# Shaping a minibinder for a CueP protein

A tyrosine lies on a strand of our target, a CueP family metal-binding protein from Paenibacillus, with valines and charged residues nearby. What should a 66-residue minibinder offer such a surface?

Target sequence: MNKRMIPMAAAVIAVGAVAYFWSAGGQQPGKSEEAGVLPAGVDIKELVQSYSTGEMKAESASISSTKLVVTQADQSRVAYKLPGDEFFLSIAPYLKETHPCATHNLTGCQGEMADQSFQVKITDHSGRTVVDREMTSYANGFLDLWLPREGRYHVKLEQNGRVAESDLSTFESDDTCVTTMQLK

Starting binder: QSAEDYFYFDDDGLVYNAEADAEEAIKYMDEYSKTGNLTKKQKKSFKQLKKTFKKLKKLKKLKKLQ

Here is the predicted structure of the unmutated complex.
Amino acid sequence: MNKRMIPMAAAVIAVGAVAYFWSAGGQQPGKSEEAGVLPAGVDIKELVQSYSTGEMKAESASISSTKLVVTQADQSRVAYKLPGDEFFLSIAPYLKETHPCATHNLTGCQGEMADQSFQVKITDHSGRTVVDREMTSYANGFLDLWLPREGRYHVKLEQNGRVAESDLSTFESDDTCVTTMQLK
Amino acid sequence: QSAEDYFYFDDDGLVYNAEADAEEAIKYMDEYSKTGNLTKKQKKSFKQLKKTFKKLKKLKKLKKLQ
């Protein structure tokens, strides 16, 4: 497949200031009278969540460190660039059985522990707490997280007195799918 | 501002920048469609993206009503 760029002249004419607007974000709900304040783009975290929950359907919704690639039954594909500052990570804790996974498929991957609550604590390598809350896995058995990119983290999951711990990182070459965390 | 700030095509199909304004991206897609150089696959990808925007808007509206 050949990469096709949008004609530069057409892009400039049609949307000359769009990049200005989306970078500014809206500050006031319902206020459209301020010059230069426009709706932000697609809420990528909401989009990802809606595939994870099944509210959105796809043949496959593969999410790597840099892109979400959605393939439909007619083989059409759309890739979504992910936020430049946050890394998507999905963890399927398990008790007994697990399955290798490197790139998470939001609509296809299934873990053992669906709809289960866990205490989740994530600290960076300097000891700062980044996540400390209860999370419930989706029907697909995964916990979805957005962590700062280019970081190293210690992840602890706890449920019913059982603990799973792992060191993870969020660099461009790192996996988005973690199925190696066994609660013991 | 370059055209790549909104979308382009590569081996992954249509690549959309999620931080770019969705309504402006639709205007770009409509203008690009007038060039007549879209493959069948690219037409399907534009259609897919437009459906996604509609569905997200609908889902956001429903969540606000809760």

Every structure and outcome here is a model's prediction, untested by experiment. Each step mutates the binder and compares it with the baseline, the best design so far.

## Step 1: E4L+D12W+V15W

In which direction does E4L+D12W+V15W push binding? Binder loop residue Glu4 has no lasting contact, Asp12 forms a salt bridge with target Lys67, and strand residue Val15 rests on target Ala79 and Lys81.

Sharply downward, the model predicts. No reliable pose emerges. Two tryptophans may crowd the strand pairing, but no mutation is isolated.

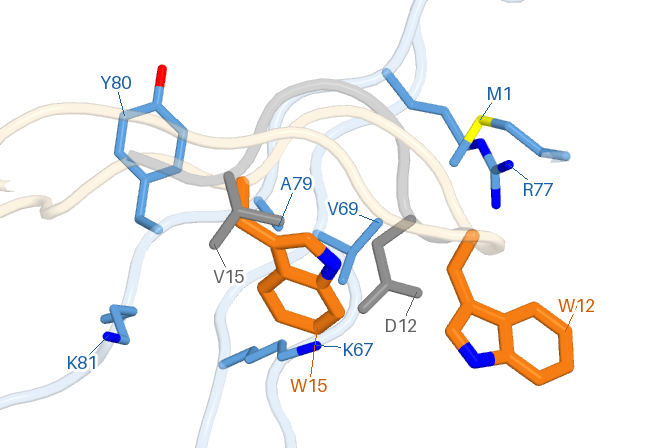
D12W and V15W overlaid on the earlier pose near target Lys67, Ala79 and Lys81, with old side chains gray, new ones orange and target residues blue. Each close-up shows one of several predicted models, with close polar atoms joined by dashes; only those that persist from model to model count as bonds in the text.

## Step 2: A22E

If we introduce A22E, does binding go down? Ala22, in the binder's first helix, only grazes target Gly41 and Val42.

No, predicted binding holds steady. The pose shifts, but glutamate merely brushes target Ala40 and Val42, which offer no charged partner.

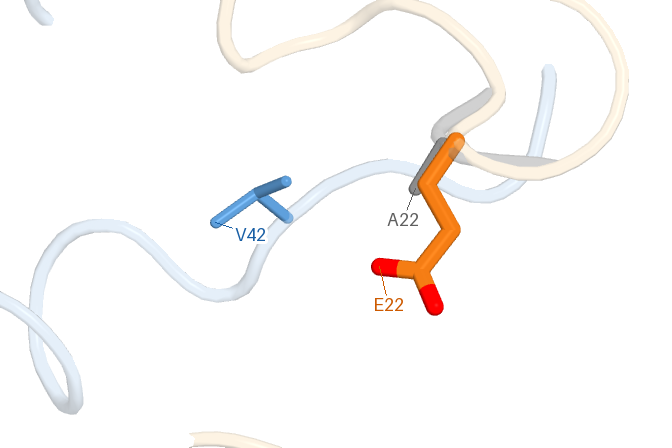
A22E beside target Val42, with the old binder overlaid on the new pose.

## Step 3: Y16L

How does Y16L affect recognition? Binder strand residue Tyr16 lies against target Val42 and Tyr80, its backbone hydrogen-bonded to target Ala79 and Lys81.

Modelled recognition looks essentially the same. Leucine loses Val42 but keeps Tyr80 and those backbone bonds, suggesting that an aromatic ring is optional.

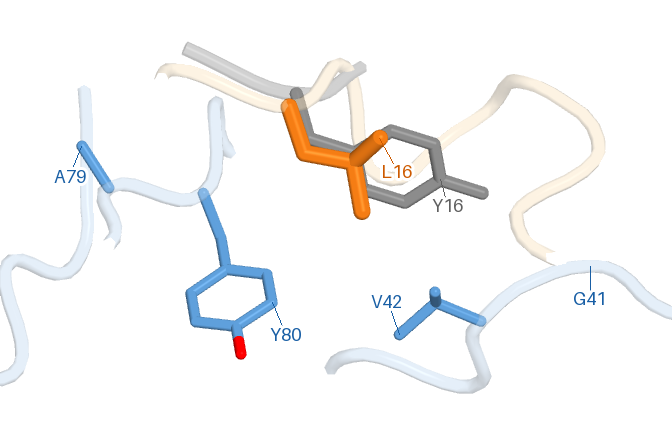
Y16L beside target Val42, Ala79 and Tyr80.

## Step 4: D12N

Does D12N favour binding or disfavour it? It removes the charge through which binder Asp12 pairs with target Lys67.

Neither, by prediction. The pose shifts and Asn12 makes a backbone hydrogen bond to target Arg77. The salt bridge seems replaceable, so its loss alone hardly explains step 1.

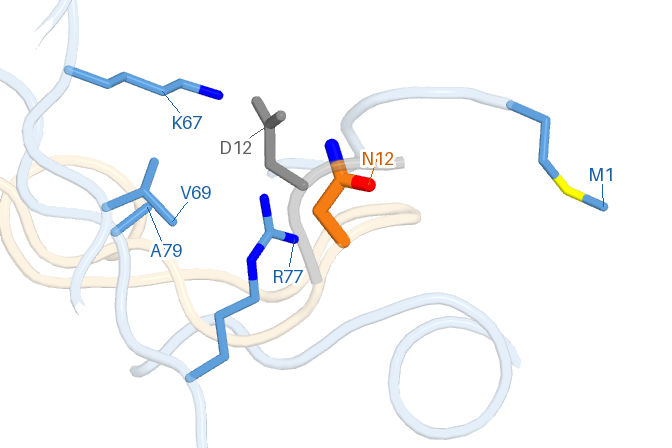
D12N near target Lys67, Val69 and Arg77.

## Step 5: Q1V+D12Y+G13D

Does Q1V+D12Y+G13D reduce affinity? Binder Gln1 has no stable partner, Asp12 pairs with target Lys67, and loop residue Gly13 skims target Arg77.

Yes, predicted affinity falls steeply, and the model cannot place the binder with confidence. The loop may resist an aromatic at 12 or need glycine's flexibility at 13; we cannot tell which.

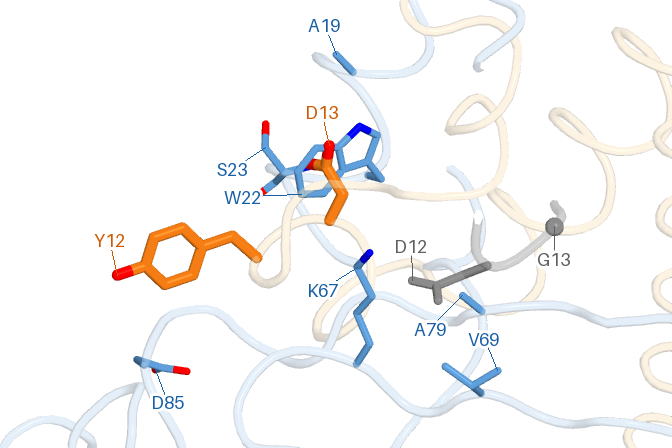
D12Y and G13D overlaid on the earlier pose near target Lys67, Val69 and Ala79.

## Step 6: A20K

Which way does A20K move binding? Binder loop residue Ala20 makes only glancing contact with target Gly41 and Val42.

Upward, in the prediction, and this becomes the baseline. Lys20 itself finds no lasting partner, but the pose shifts: binder Ala18 moves its backbone bond from target Val42 to Lys81, and binder Glu19 reaches target Pro83 and Gly84. The benefit is probably indirect.

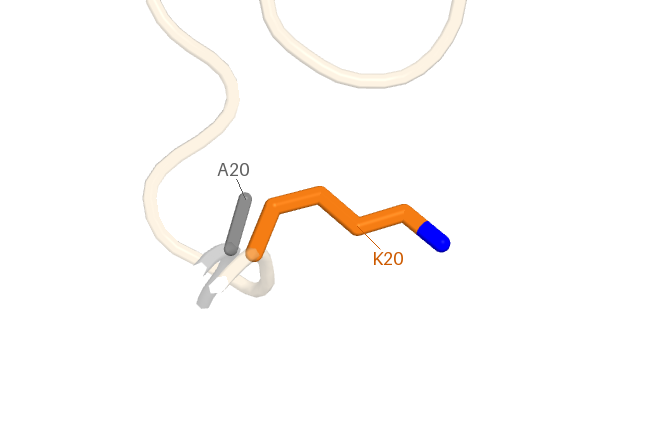
A20K with the old binder overlaid on the new pose, and no target residue near enough to draw.

## Step 7: A18V+A22E+K44R

If we add A18V+A22E+K44R, does binding drop? Binder Ala18 touches target Ile44 and bonds to the Lys81 backbone. Binder Ala22 now rests on target Gly41 and Val42, while Lys44, in the second helix, grazes target Asp74 and Ser76.

No, computed binding rises, and all three are carried forward. Val18 nestles against target Val42 and Tyr80 and restores the Val42 backbone bond. Glu22 touches Val42, and Arg44 hydrogen-bonds to the backbone of target Asp74. Fuller hydrophobic packing and the new polar contact may both help; A22E alone was neutral earlier.

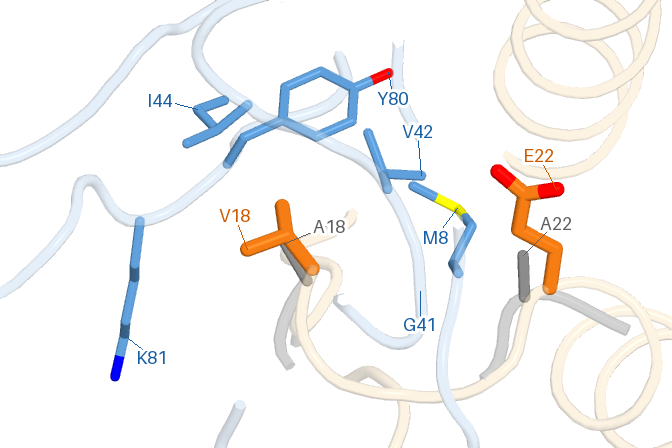
A18V and A22E near target Val42, Ile44 and Tyr80, with the old binder overlaid on the new pose.

## Step 8: Y28F

What does Y28F do to recognition? Tyr28, in the binder's first helix, has no persistent target contact.

Predicted recognition is about the same. Despite a shifted pose, phenylalanine also stays clear, so the hydroxyl seems irrelevant to the interface.

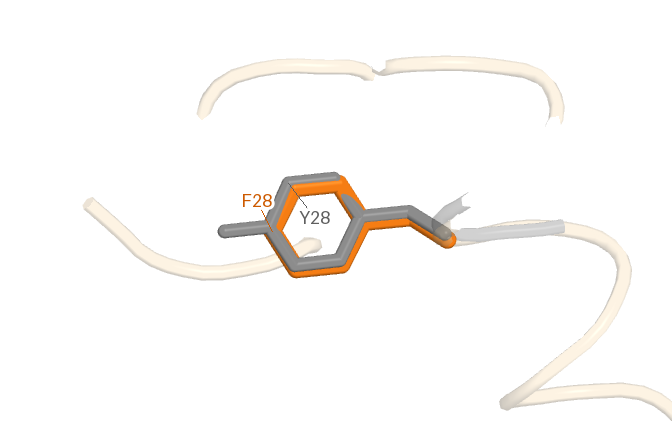
Y28F, with no target residue near enough to draw.

## Step 9: V18A+E19D+K20L

Does V18A+E19D+K20L help or hinder binding? Binder Val18 contacts target Val42 and Tyr80, Glu19 skims target Asn2, Lys3, Ala40 and Gly41, and Lys20 now sits near the like-charged target Arg4.

It hinders predicted binding greatly. Ala18 keeps the backbone bond but loses the packing, Asp19 and Leu20 make only faint contacts, and binder Glu22 and Leu56 slip off target Val42. Uncovering that valine is a plausible cost, though the mutations are not separated.

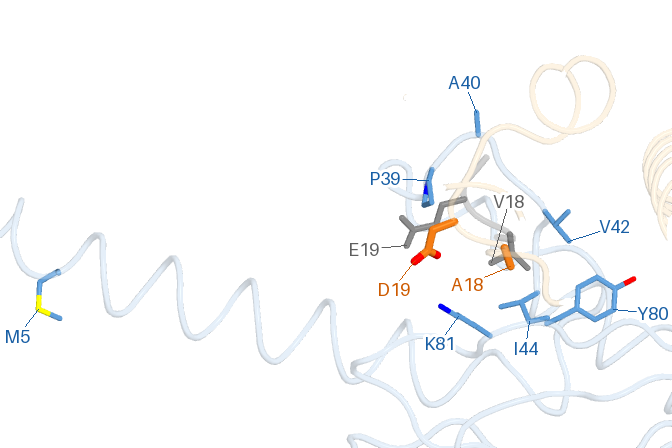
V18A and E19D near target Pro39, Val42 and Tyr80.

## Step 10: D5P+E22R

Does D5P+E22R lower affinity? Binder loop residue Asp5 brushes target Arg4, and Glu22 leans on target Val42.

No, computed affinity seems steady. Pro5 has no lasting contact, while Arg22 keeps Val42 and hydrogen-bonds to the backbone of target Ala40 and Gly41. Position 22 appears to accept either charge, and extra bonds need not bring a gain.

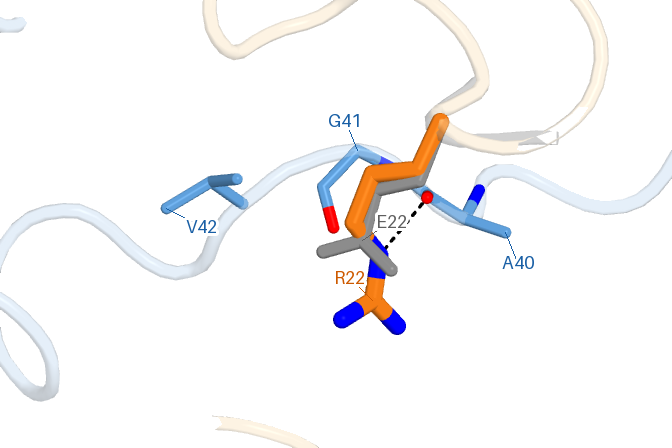
E22R beside target Ala40, Gly41 and Val42, with the old binder overlaid on the new pose.

## Step 11: T52I

In which direction does T52I push binding? Thr52, in the binder's second helix, sits against target Met56.

Far downward, the model says. Ile52 meets target Leu47 instead, and in the shifted pose binder Leu14 loses target Val78 and binder Val18 loses its packing against target Val42. Even in hydrophobic surroundings, a slightly larger side chain can apparently unseat good contacts elsewhere.

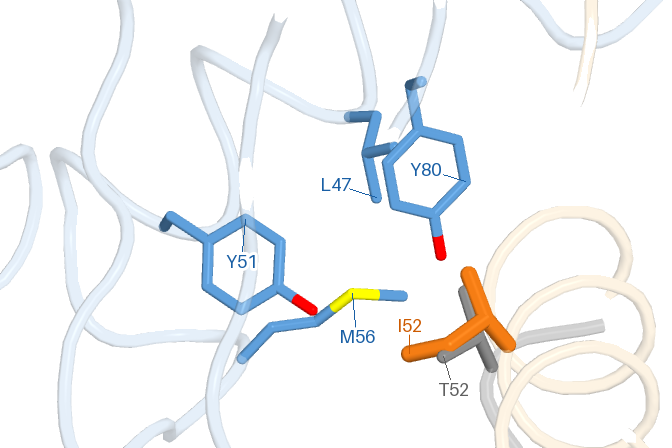
T52I among target Leu47, Tyr51, Met56 and Tyr80.

## Step 12: V15W+K20F

If we introduce V15W+K20F, does binding go down? Binder Val15 now only grazes target Ala79 and Lys81, and Lys20 lies near target Arg4.

Yes, predicted binding drops heavily. Trp15 spreads over target Lys67, Ala79, Tyr80 and Lys81, and Phe20 skims target Ala40 and Gly41, but binder Gln48 loses its hold on target Arg77. Either mutation could be responsible: V15W also features in step 1, and a hydrophobic replacement for Lys20 in step 9.

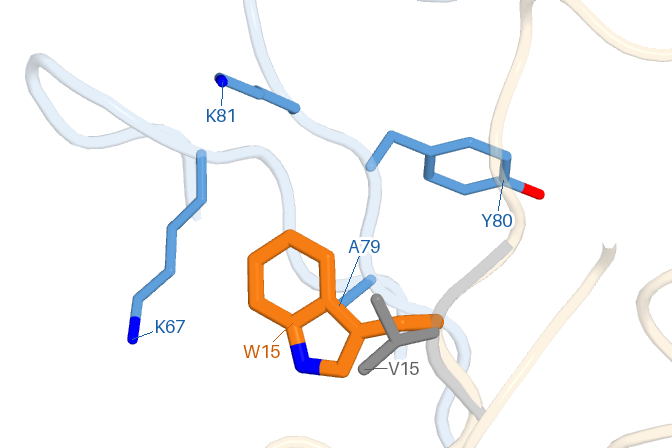
V15W near target Lys67, Ala79, Tyr80 and Lys81, with the old binder overlaid on the new pose.

## Step 13: V18Y+S45Q+L49F

How does recognition respond to V18Y+S45Q+L49F? Binder Val18 contacts target Val42 and Tyr80. In the binder's second helix, Ser45 bonds to the backbone of target Arg77, and Leu49 covers target Val78 and Tyr80.

Modelled recognition suffers. Gln45 and Phe49 retain those partners, but Tyr18 turns toward target Ile44 and Lys81 through Pro83. Binder Arg44 and Gln48 lose their bonds to target Asp74 and Arg77, respectively. The combined bulk may displace the helix.

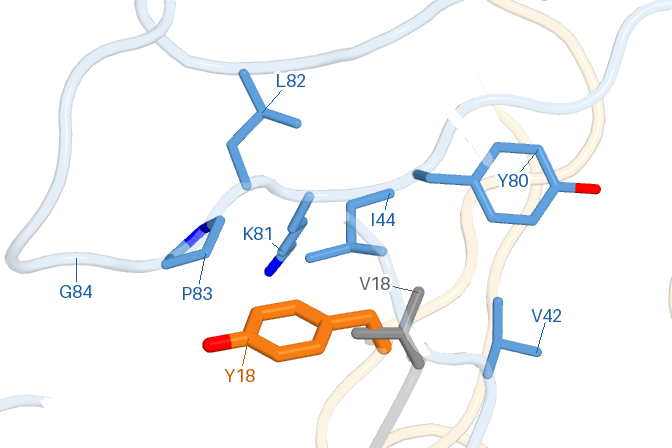
V18Y near target Val42, Ile44, Lys81 and Pro83.

## Step 14: E19K+G36H

Does E19K+G36H favour binding or disfavour it? Binder Glu19 lightly brushes target Asn2, Lys3, Ala40 and Gly41; Gly36, in another loop, has no regular partner.

The prediction favours it, and both mutations join the baseline. Lys19 only grazes Ala40 and Gly41, His36 stays clear, and binder Glu22 gains contact with target Gly41. These small differences do not really explain the improvement.

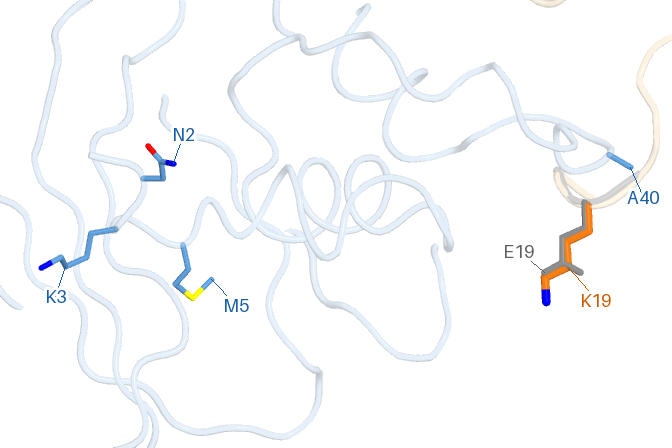
E19K near target Asn2, Lys3 and Ala40.

## Step 15: K60N

Does K60N reduce affinity? Lys60, late in the binder's second helix, makes no consistent target contact.

No, expected affinity is about level. Asn60 just reaches target Glu46, probably too peripherally to matter.

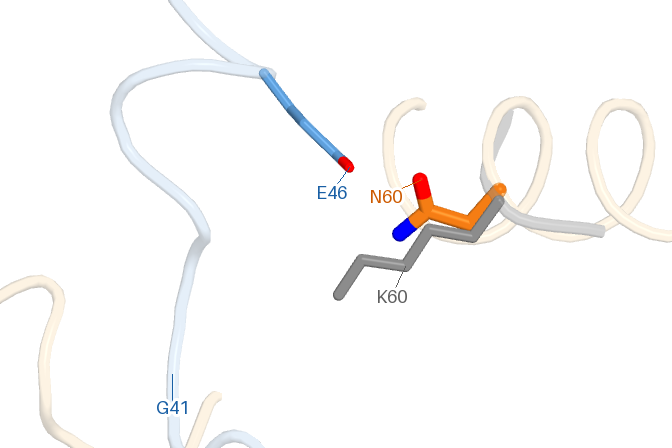
K60N near target Gly41 and Glu46.

## Step 16: Y16H+K63L

Which way does Y16H+K63L move binding? Binder Tyr16 lies against target Val42 and Tyr80 and bonds to the Ala79 backbone, while helical Lys63 now has no stable partner.

Steeply downward, by prediction, with no dependable pose. Since leucine was tolerated at 16, the more polar histidine may suit this hydrophobic patch poorly, although K63L could contribute.

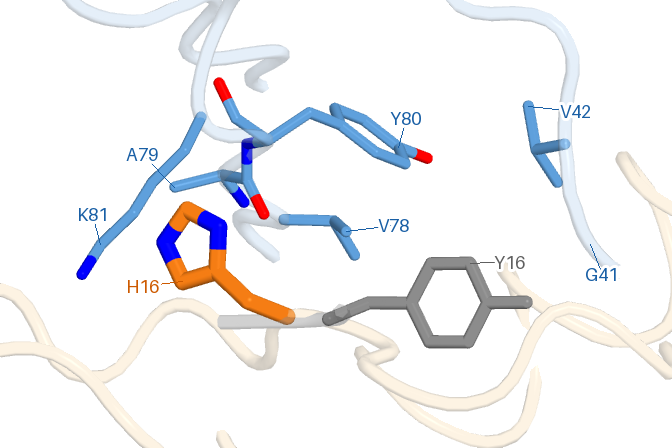
Y16H overlaid on the earlier pose near target Val42, Ala79 and Tyr80.

## What does this target want?

The best design comes from step 14 and carries A18V+E19K+A20K+A22E+G36H+K44R. Its predicted binding is far better than the starting design's, with a confidently modelled interface.

Final binder: QSAEDYFYFDDDGLVYNVKKDEEEAIKYMDEYSKTHNLTKKQKRSFKQLKKTFKKLKKLKKLKKLQ

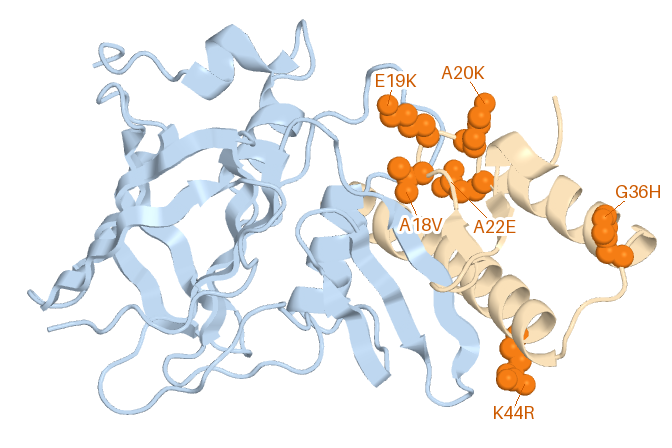
The final complex, with the target pale blue, the binder pale orange and the changed side chains as orange spheres.

The predictions favour a binder strand whose Leu14 and Tyr16 pair backbone to backbone with target Arg77 and Ala79. Around it, they favour hydrophobic cover for target Val42, Val78 and Tyr80: tyrosine or leucine at binder position 16, a medium-sized valine at 18, and Leu49, Phe53 and Leu56 from the helix. Binder Thr52 fits beside target Met56, while binder Arg44, Ser45 and Gln48 supply hydrogen bonds to the target backbone, at Val70, Asp74 and Arg77.

At the edges, the predictions favour a small polar residue at binder position 12 and lysines at 19 and 20, while 22, 28 and 60 tolerate the changes tried. The clearest thing to avoid is isoleucine at 52. On evidence from combined mutations only, they also disfavour aromatics at 12 and 15, histidine at 16, shrinking or enlarging Val18, and hydrophobic residues in place of Lys20.